# A minibinder against an HxlR family transcriptional regulator

The binder covered a largely helical surface of an HxlR family transcriptional regulator from *Kibdelosporangium*, rich in aromatic and aliphatic side chains and flanked by the ends of the chain. Nothing was assayed: all structures and effects on binding were predicted by a model.

Target sequence: MLIADCPARLAFDIVSNTWNAVVIWALKDGPLRHSELRRRIGGISAKVLTETLRRLTDYGLVRPAYELTALGRTMLGPIEAMGKWAHEHGPDVSVVR

Starting binder, 86 residues: SDSDRSFLEGYASAGNLLKVFIALIIGLDVSDEEVEELKEELAKLTDEQAESMFEAAEEFLRGIMPGEADEIMREMREFYEEVKRQ

Predicted complex (target, then binder):
Amino acid sequence: MLIADCPARLAFDIVSNTWNAVVIWALKDGPLRHSELRRRIGGISAKVLTETLRRLTDYGLVRPAYELTALGRTMLGPIEAMGKWAHEHGPDVSVVR
Amino acid sequence: SDSDRSFLEGYASAGNLLKVFIALIIGLDVSDEEVEELKEELAKLTDEQAESMFEAAEEFLRGIMPGEADEIMREMREFYEEVKRQ
């Protein structure tokens, strides 16, 4: 199997986390406040959203009052690509992780 | 809001196959159970579904791992072909 270097592994880990991906995706059209993000995403607790925003800020992908940085915007393409499978071909194969 | 929720549901459900597959290929921890489930799901794909999966995987990898994308894609296709031979 291949060995991923540290930056590539980090990028994969970031976009593979569902809440990271969804928060980044929700900010694609411009800045949102915490309450607006919570309404837009749905199903996320305030605590989880706060923790997610903190992580994304620490990674340099998001900045308060919450908008994508230039680096954060580079993740939009990969996030869309990973989600594309379900949309185009529908069902539902889920591997337990 | 409904659009973002629909995206979340799709990302969480169907993206798991690709997430596990790529994780396996790049050397992250994937349990034996996850490997067997991955093989079972890959074996079910039609040729069209598999090509669509590989197109999405390539687009994703070129976005986050451009220097490694070609090598990872080659390994993924080799793994898939081995699964189909079983």

Initially, the binder's first helix lay against target F12, W25, M82 and W85, while its third helix contacted target F12, P78 and H89. Every mutation was made in the binder, and each mutant was compared with the current lead, the best design up to that point.

## 1. E34Q

The E34Q variant showed essentially unchanged predicted binding. In helix 2, glutamate had only grazed target V96 and R97, whereas glutamine rested against R97. This contact at the target's very tip apparently mattered little, and the starting design stayed.

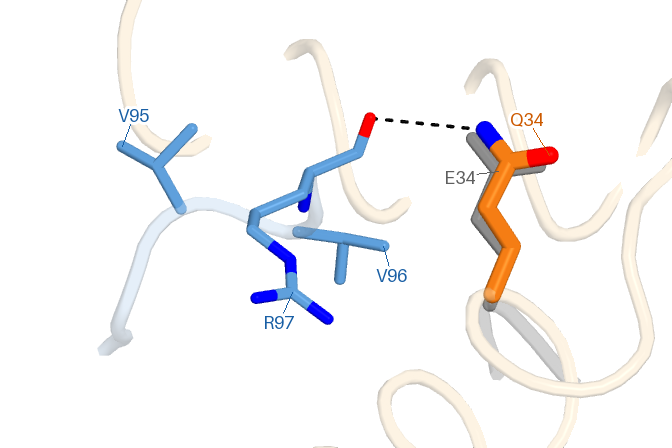
E34Q beside target V95, V96 and R97, with the old side chain gray, the new one orange and target residues blue. These views use one predicted model apiece and draw its polar contacts as dashes; the discussion ignores those that don't recur across predictions.

## 2. D2I

D2I was predicted to strengthen binding and became the current lead. The aspartate, in the binder's opening loop, had no stable partner, but isoleucine packed against target H87. A branched hydrocarbon can cover a ring face without the cost of desolvating a charge, which may explain the gain.

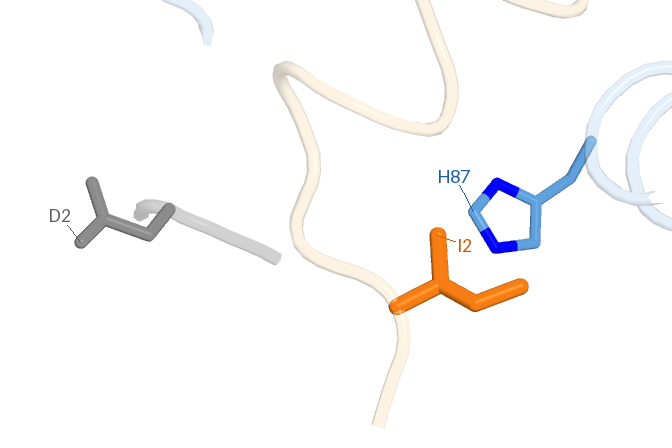
D2I near target H87, with the old binder laid onto the new pose.

## 3. A12R

The predicted affinity of A12R was compromised, and the mutation was dropped. Alanine in helix 1 had scarcely reached target T18; arginine lay against both T18 and W19. Meanwhile, binder E71 and I72 lost touch with target M1, and E71 moved to L2. These shifts did not clearly explain the decline.

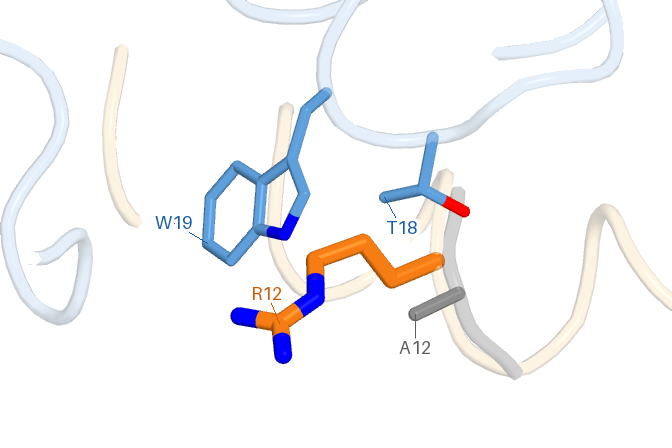
A12R beside target T18 and W19.

## 4. E68A

E68A was expected to leave the binder about as able to bind as before. Shortening this helix 4 side chain removed its contact with target A4, which therefore seemed dispensable. The current lead stood.

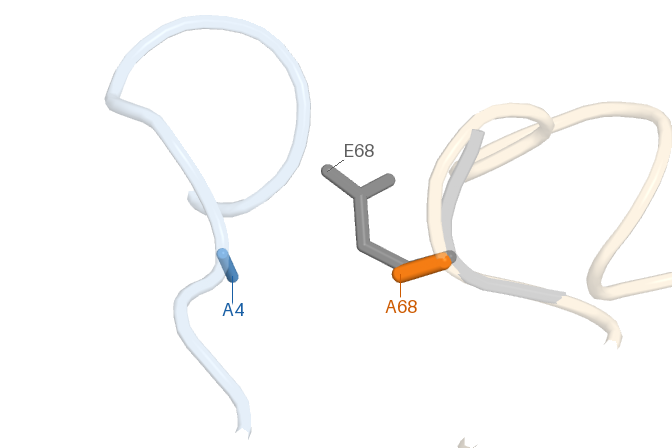
E68A near target A4.

## 5. E9R/K19R/E41N/S52P

E9R/K19R/E41N/S52P was likely a large improvement, according to the model, and became the current lead. In helix 1, position 9 remained without a partner, while R19 preserved lysine's packing on target S16 and M82 and its hydrogen bond to T18. N41 in helix 2 gave up glutamate's contacts with target S94 and V95. In helix 3, P52 packed against target H89, to which serine had hydrogen-bonded.

Elsewhere, binder A14 gained contact with target W85, and binder L18 with target M82, as contacts with the target's tail fell away. Closer seating on the hydrophobic helix may have helped, but no single mutation could be credited.

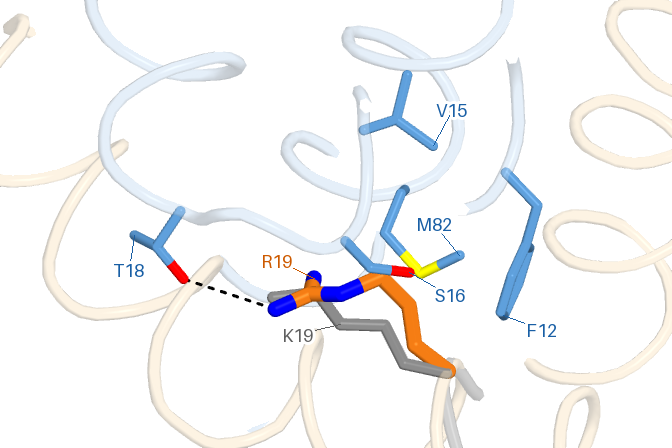
K19R among target F12, V15, S16, T18 and M82.

## 6. S6A/L18K/A23S/P52L

The S6A/L18K/A23S/P52L variant showed greatly reduced predicted binding and was discarded. No reliable complex emerged, so only the former contacts could be read. Binder S6 had hydrogen-bonded to target H87, L18 had packed on M82 and W85, A23 on F12, and P52 on H89. Introducing a charge at 18 and a hydroxyl at 23 plausibly spoiled hydrophobic packing, although neither was tested alone.

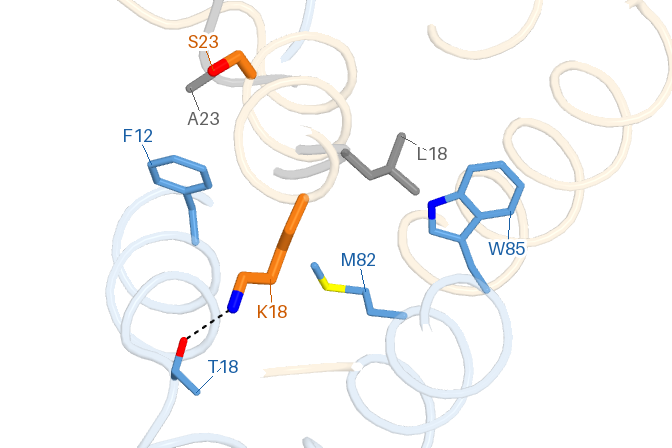
L18K and A23S with target F12, T18, M82 and W85.

## 7. G10E/P52Y/E59Q/I72V

In the computational screen, G10E/P52Y/E59Q/I72V was predicted to weaken binding sharply, and it was rejected. Glycine in helix 1 had only brushed target A86, whereas glutamate pressed on A86 and H87. Y52 retained contact with target H89, Q59 loosened from A81, and V72 left M1. Binder I2 and D4 also lost target W25. Crowding at position 10 might have displaced the helix, but the other mutations could have contributed.

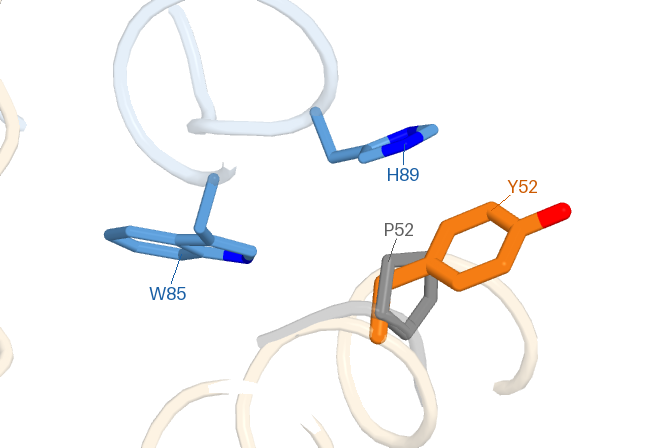
P52Y beside target W85 and H89.

## 8. F60Q

The predicted affinity of F60Q was severely compromised, so phenylalanine stayed. From helix 3, its ring had packed among target F12, V15, P78 and M82. Glutamine kept P78 and M82 and hydrogen-bonded to the P78 backbone, but lost F12 and V15. The new bond apparently could not replace a ring filling this nonpolar hollow.

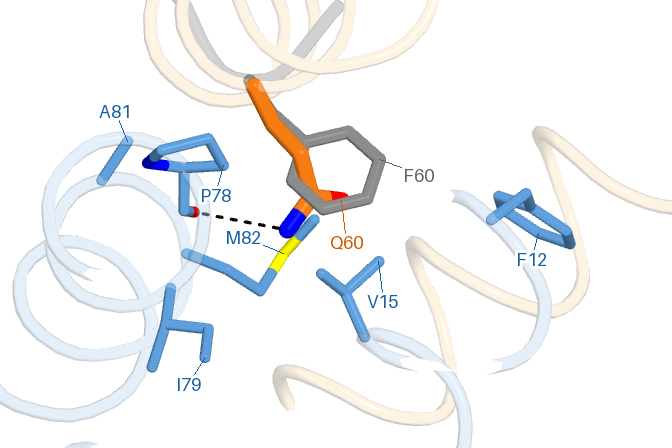
F60Q amid target F12, V15, P78 and M82.

## 9. S3D/L18H/A56V/E75Q

S3D/L18H/A56V/E75Q was expected to leave the binder far less able to bind, and it was set aside. The model could not place it with confidence. Binder S3 and E75 had been marginal contacts, but L18 and A56 had both rested on target W85. A polar ring at 18 or a bulkier side chain at 56 may have disrupted that fit. As in mutant 6, L18 was a suspect but was not changed alone.

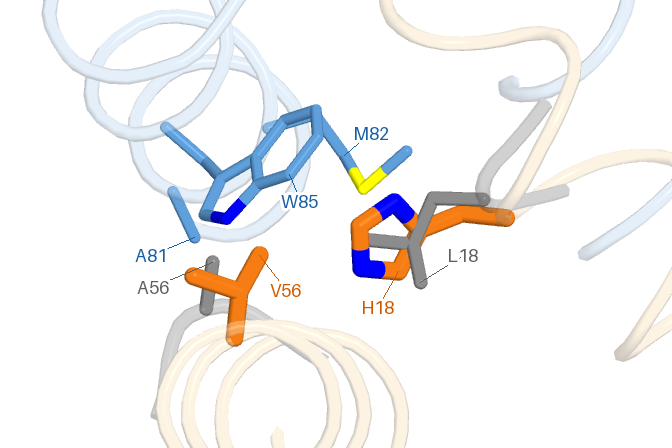
A56V and L18H near target A81, M82 and W85.

## 10. G67D

G67D was likely neutral for predicted binding and was not retained. Neither glycine nor aspartate at this helix 4 position made lasting contact with the target, which probably explained the tolerance for a charge.

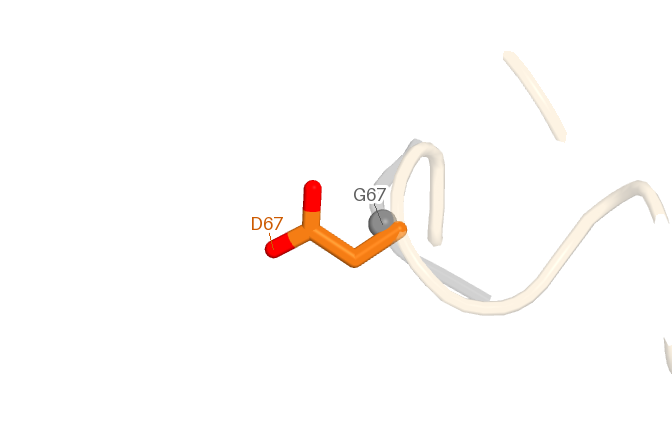
G67D, with no target residue close enough to be drawn.

## 11. A12R/A14Y/E40A

The A12R/A14Y/E40A variant showed much weaker predicted binding and went no further. R12 again reached target T18 and W19, while position 40 touched nothing before or after. In helix 1, A14 had nestled against target W85, A86 and G90; tyrosine lost W85 and reached P91 instead. Binder R19 also lost its hydrogen bond to target T18. Tyrosine may have been too large, though A12R had already been unfavorable alone.

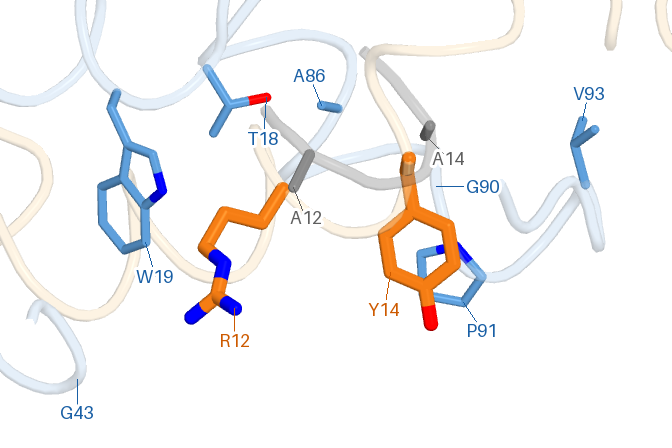
A14Y and A12R with target T18, W19, A86, G90 and P91.

## 12. K44A

K44A was predicted to leave binding about the same, and the current lead remained. Neither side chain at this helix 2 position engaged the target, so trimming the lysine removed no interaction.

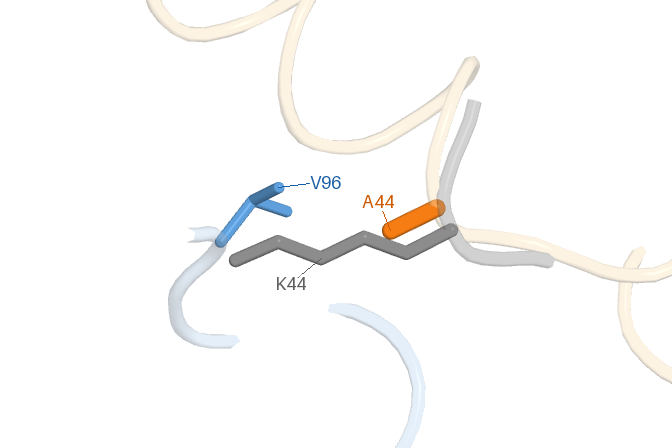
K44A near target V96.

## 13. A12R/N16K/E75R

The predicted affinity of A12R/N16K/E75R was improved, making it the current lead. R12 now packed on target T18 without W19, and K16, like the asparagine before it, had no steady partner. In helix 4, E75 had barely reached target M1, whereas R75 lay against L2, as did binder I72.

Arginine's long aliphatic stem can cover a leucine, and the added positive charge may have suited nearby acidic target residues. Neither explanation was isolated. Since A12R alone had fared worse on an earlier lead, either its effect depended on context or its companions outweighed it.

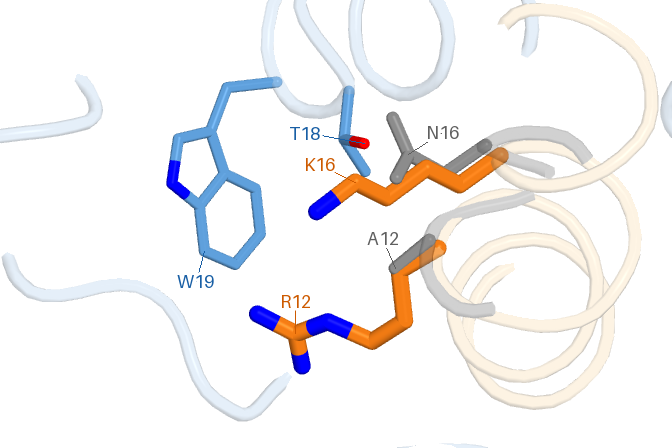
A12R and N16K near target T18 and W19.

## 14. G10R

G10R was expected to leave the binder much less able to bind, so glycine was kept. Where glycine had just skimmed target A86, arginine pushed against A86 and H87, as glutamate had in mutant 7. Poor results with both charges suggested a shortage of room between the helices.

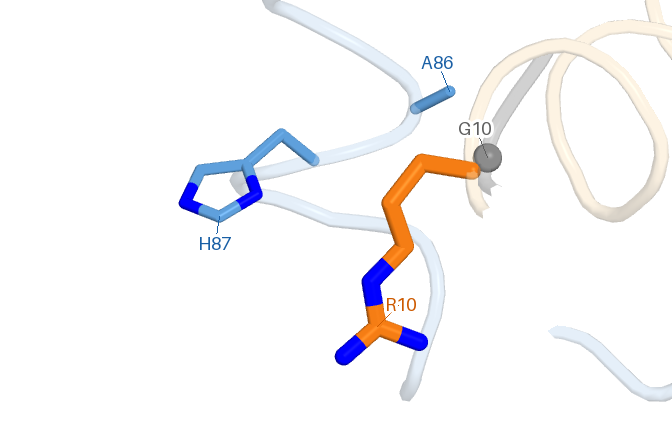
G10R against target A86 and H87.

## 15. R19L

R19L was likely a setback for predicted binding and was not adopted. Leucine kept target M82 and gained F12, but lost S16 and the hydrogen bond to T18. Both lysine and arginine had supplied that bond, suggesting that this site suited a nonpolar stem with a polar tip.

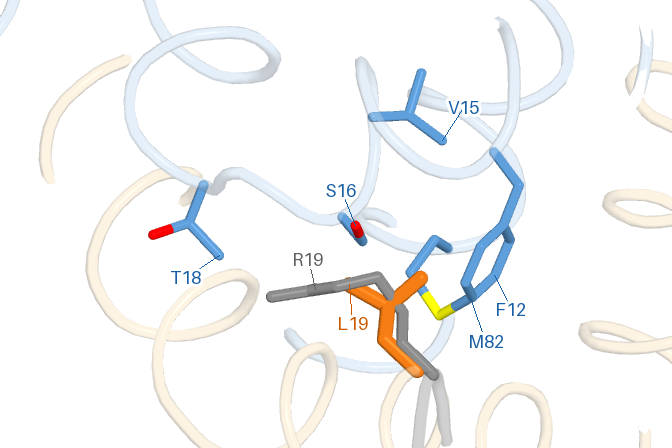
R19L among target F12, S16, T18 and M82.

## 16. E37I/E59F/F60R

The E37I/E59F/F60R variant showed a steep loss of predicted binding and was rejected. It yielded no trustworthy bound structure. Binder E37 had hardly touched target V96, and E59 had packed on A81. Given the result for F60Q, placing arginine in the hydrophobic hollow of F60 was the likeliest cause, though not an isolated one.

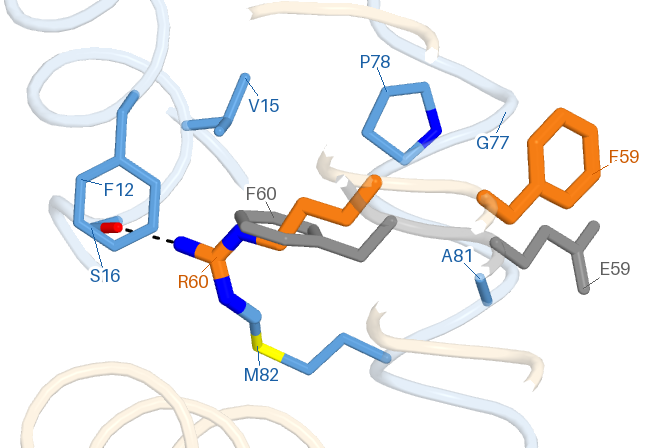
F60R and E59F with target F12, V15, P78, A81 and M82.

## The resulting design

The best design was mutant 13, carrying D2I/E9R/A12R/N16K/K19R/E41N/S52P/E75R. Its modelled interface was confident, and its predicted binding was far better than that of the starting design.

Final sequence: SISDRSFLRGYRSAGKLLRVFIALIIGLDVSDEEVEELKENLAKLTDEQAEPMFEAAEEFLRGIMPGEADEIMRRMREFYEEVKRQ

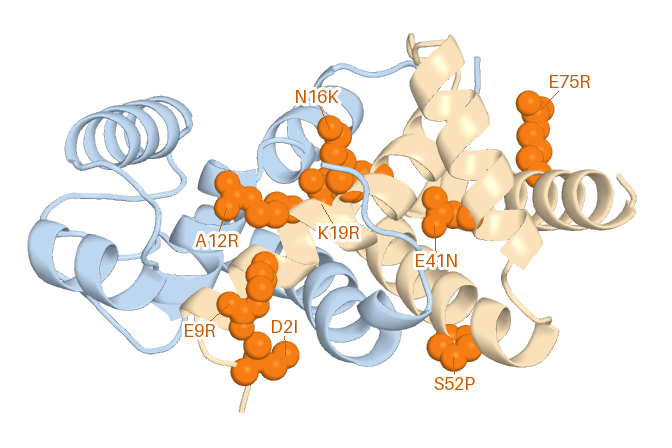
The final complex, with the target pale blue, the binder pale orange and side chains that differ from the start as orange spheres.

## What this target wants

The predictions favored a hydrophobic core over target F12, V15, P78, M82 and W85. Single mutations supported an aromatic ring at binder position 60, a long hydrogen-bond donor at 19, glycine at 10 and a hydrophobic side chain at 2. Combined mutations suggested, less firmly, keeping leucine at 18 and alanine at 14, 23 and 56. Binder F7, Y11 and the D4 salt bridges to target K28 and R40 persisted in the final model but were never varied.

The predictions disfavored polar replacements in the core and bulky side chains where the helices approached closely. Changes at peripheral binder positions 34, 44, 67 and 68 made little difference. An added contact was no guarantee of better predicted binding; its size and chemistry had to suit the site.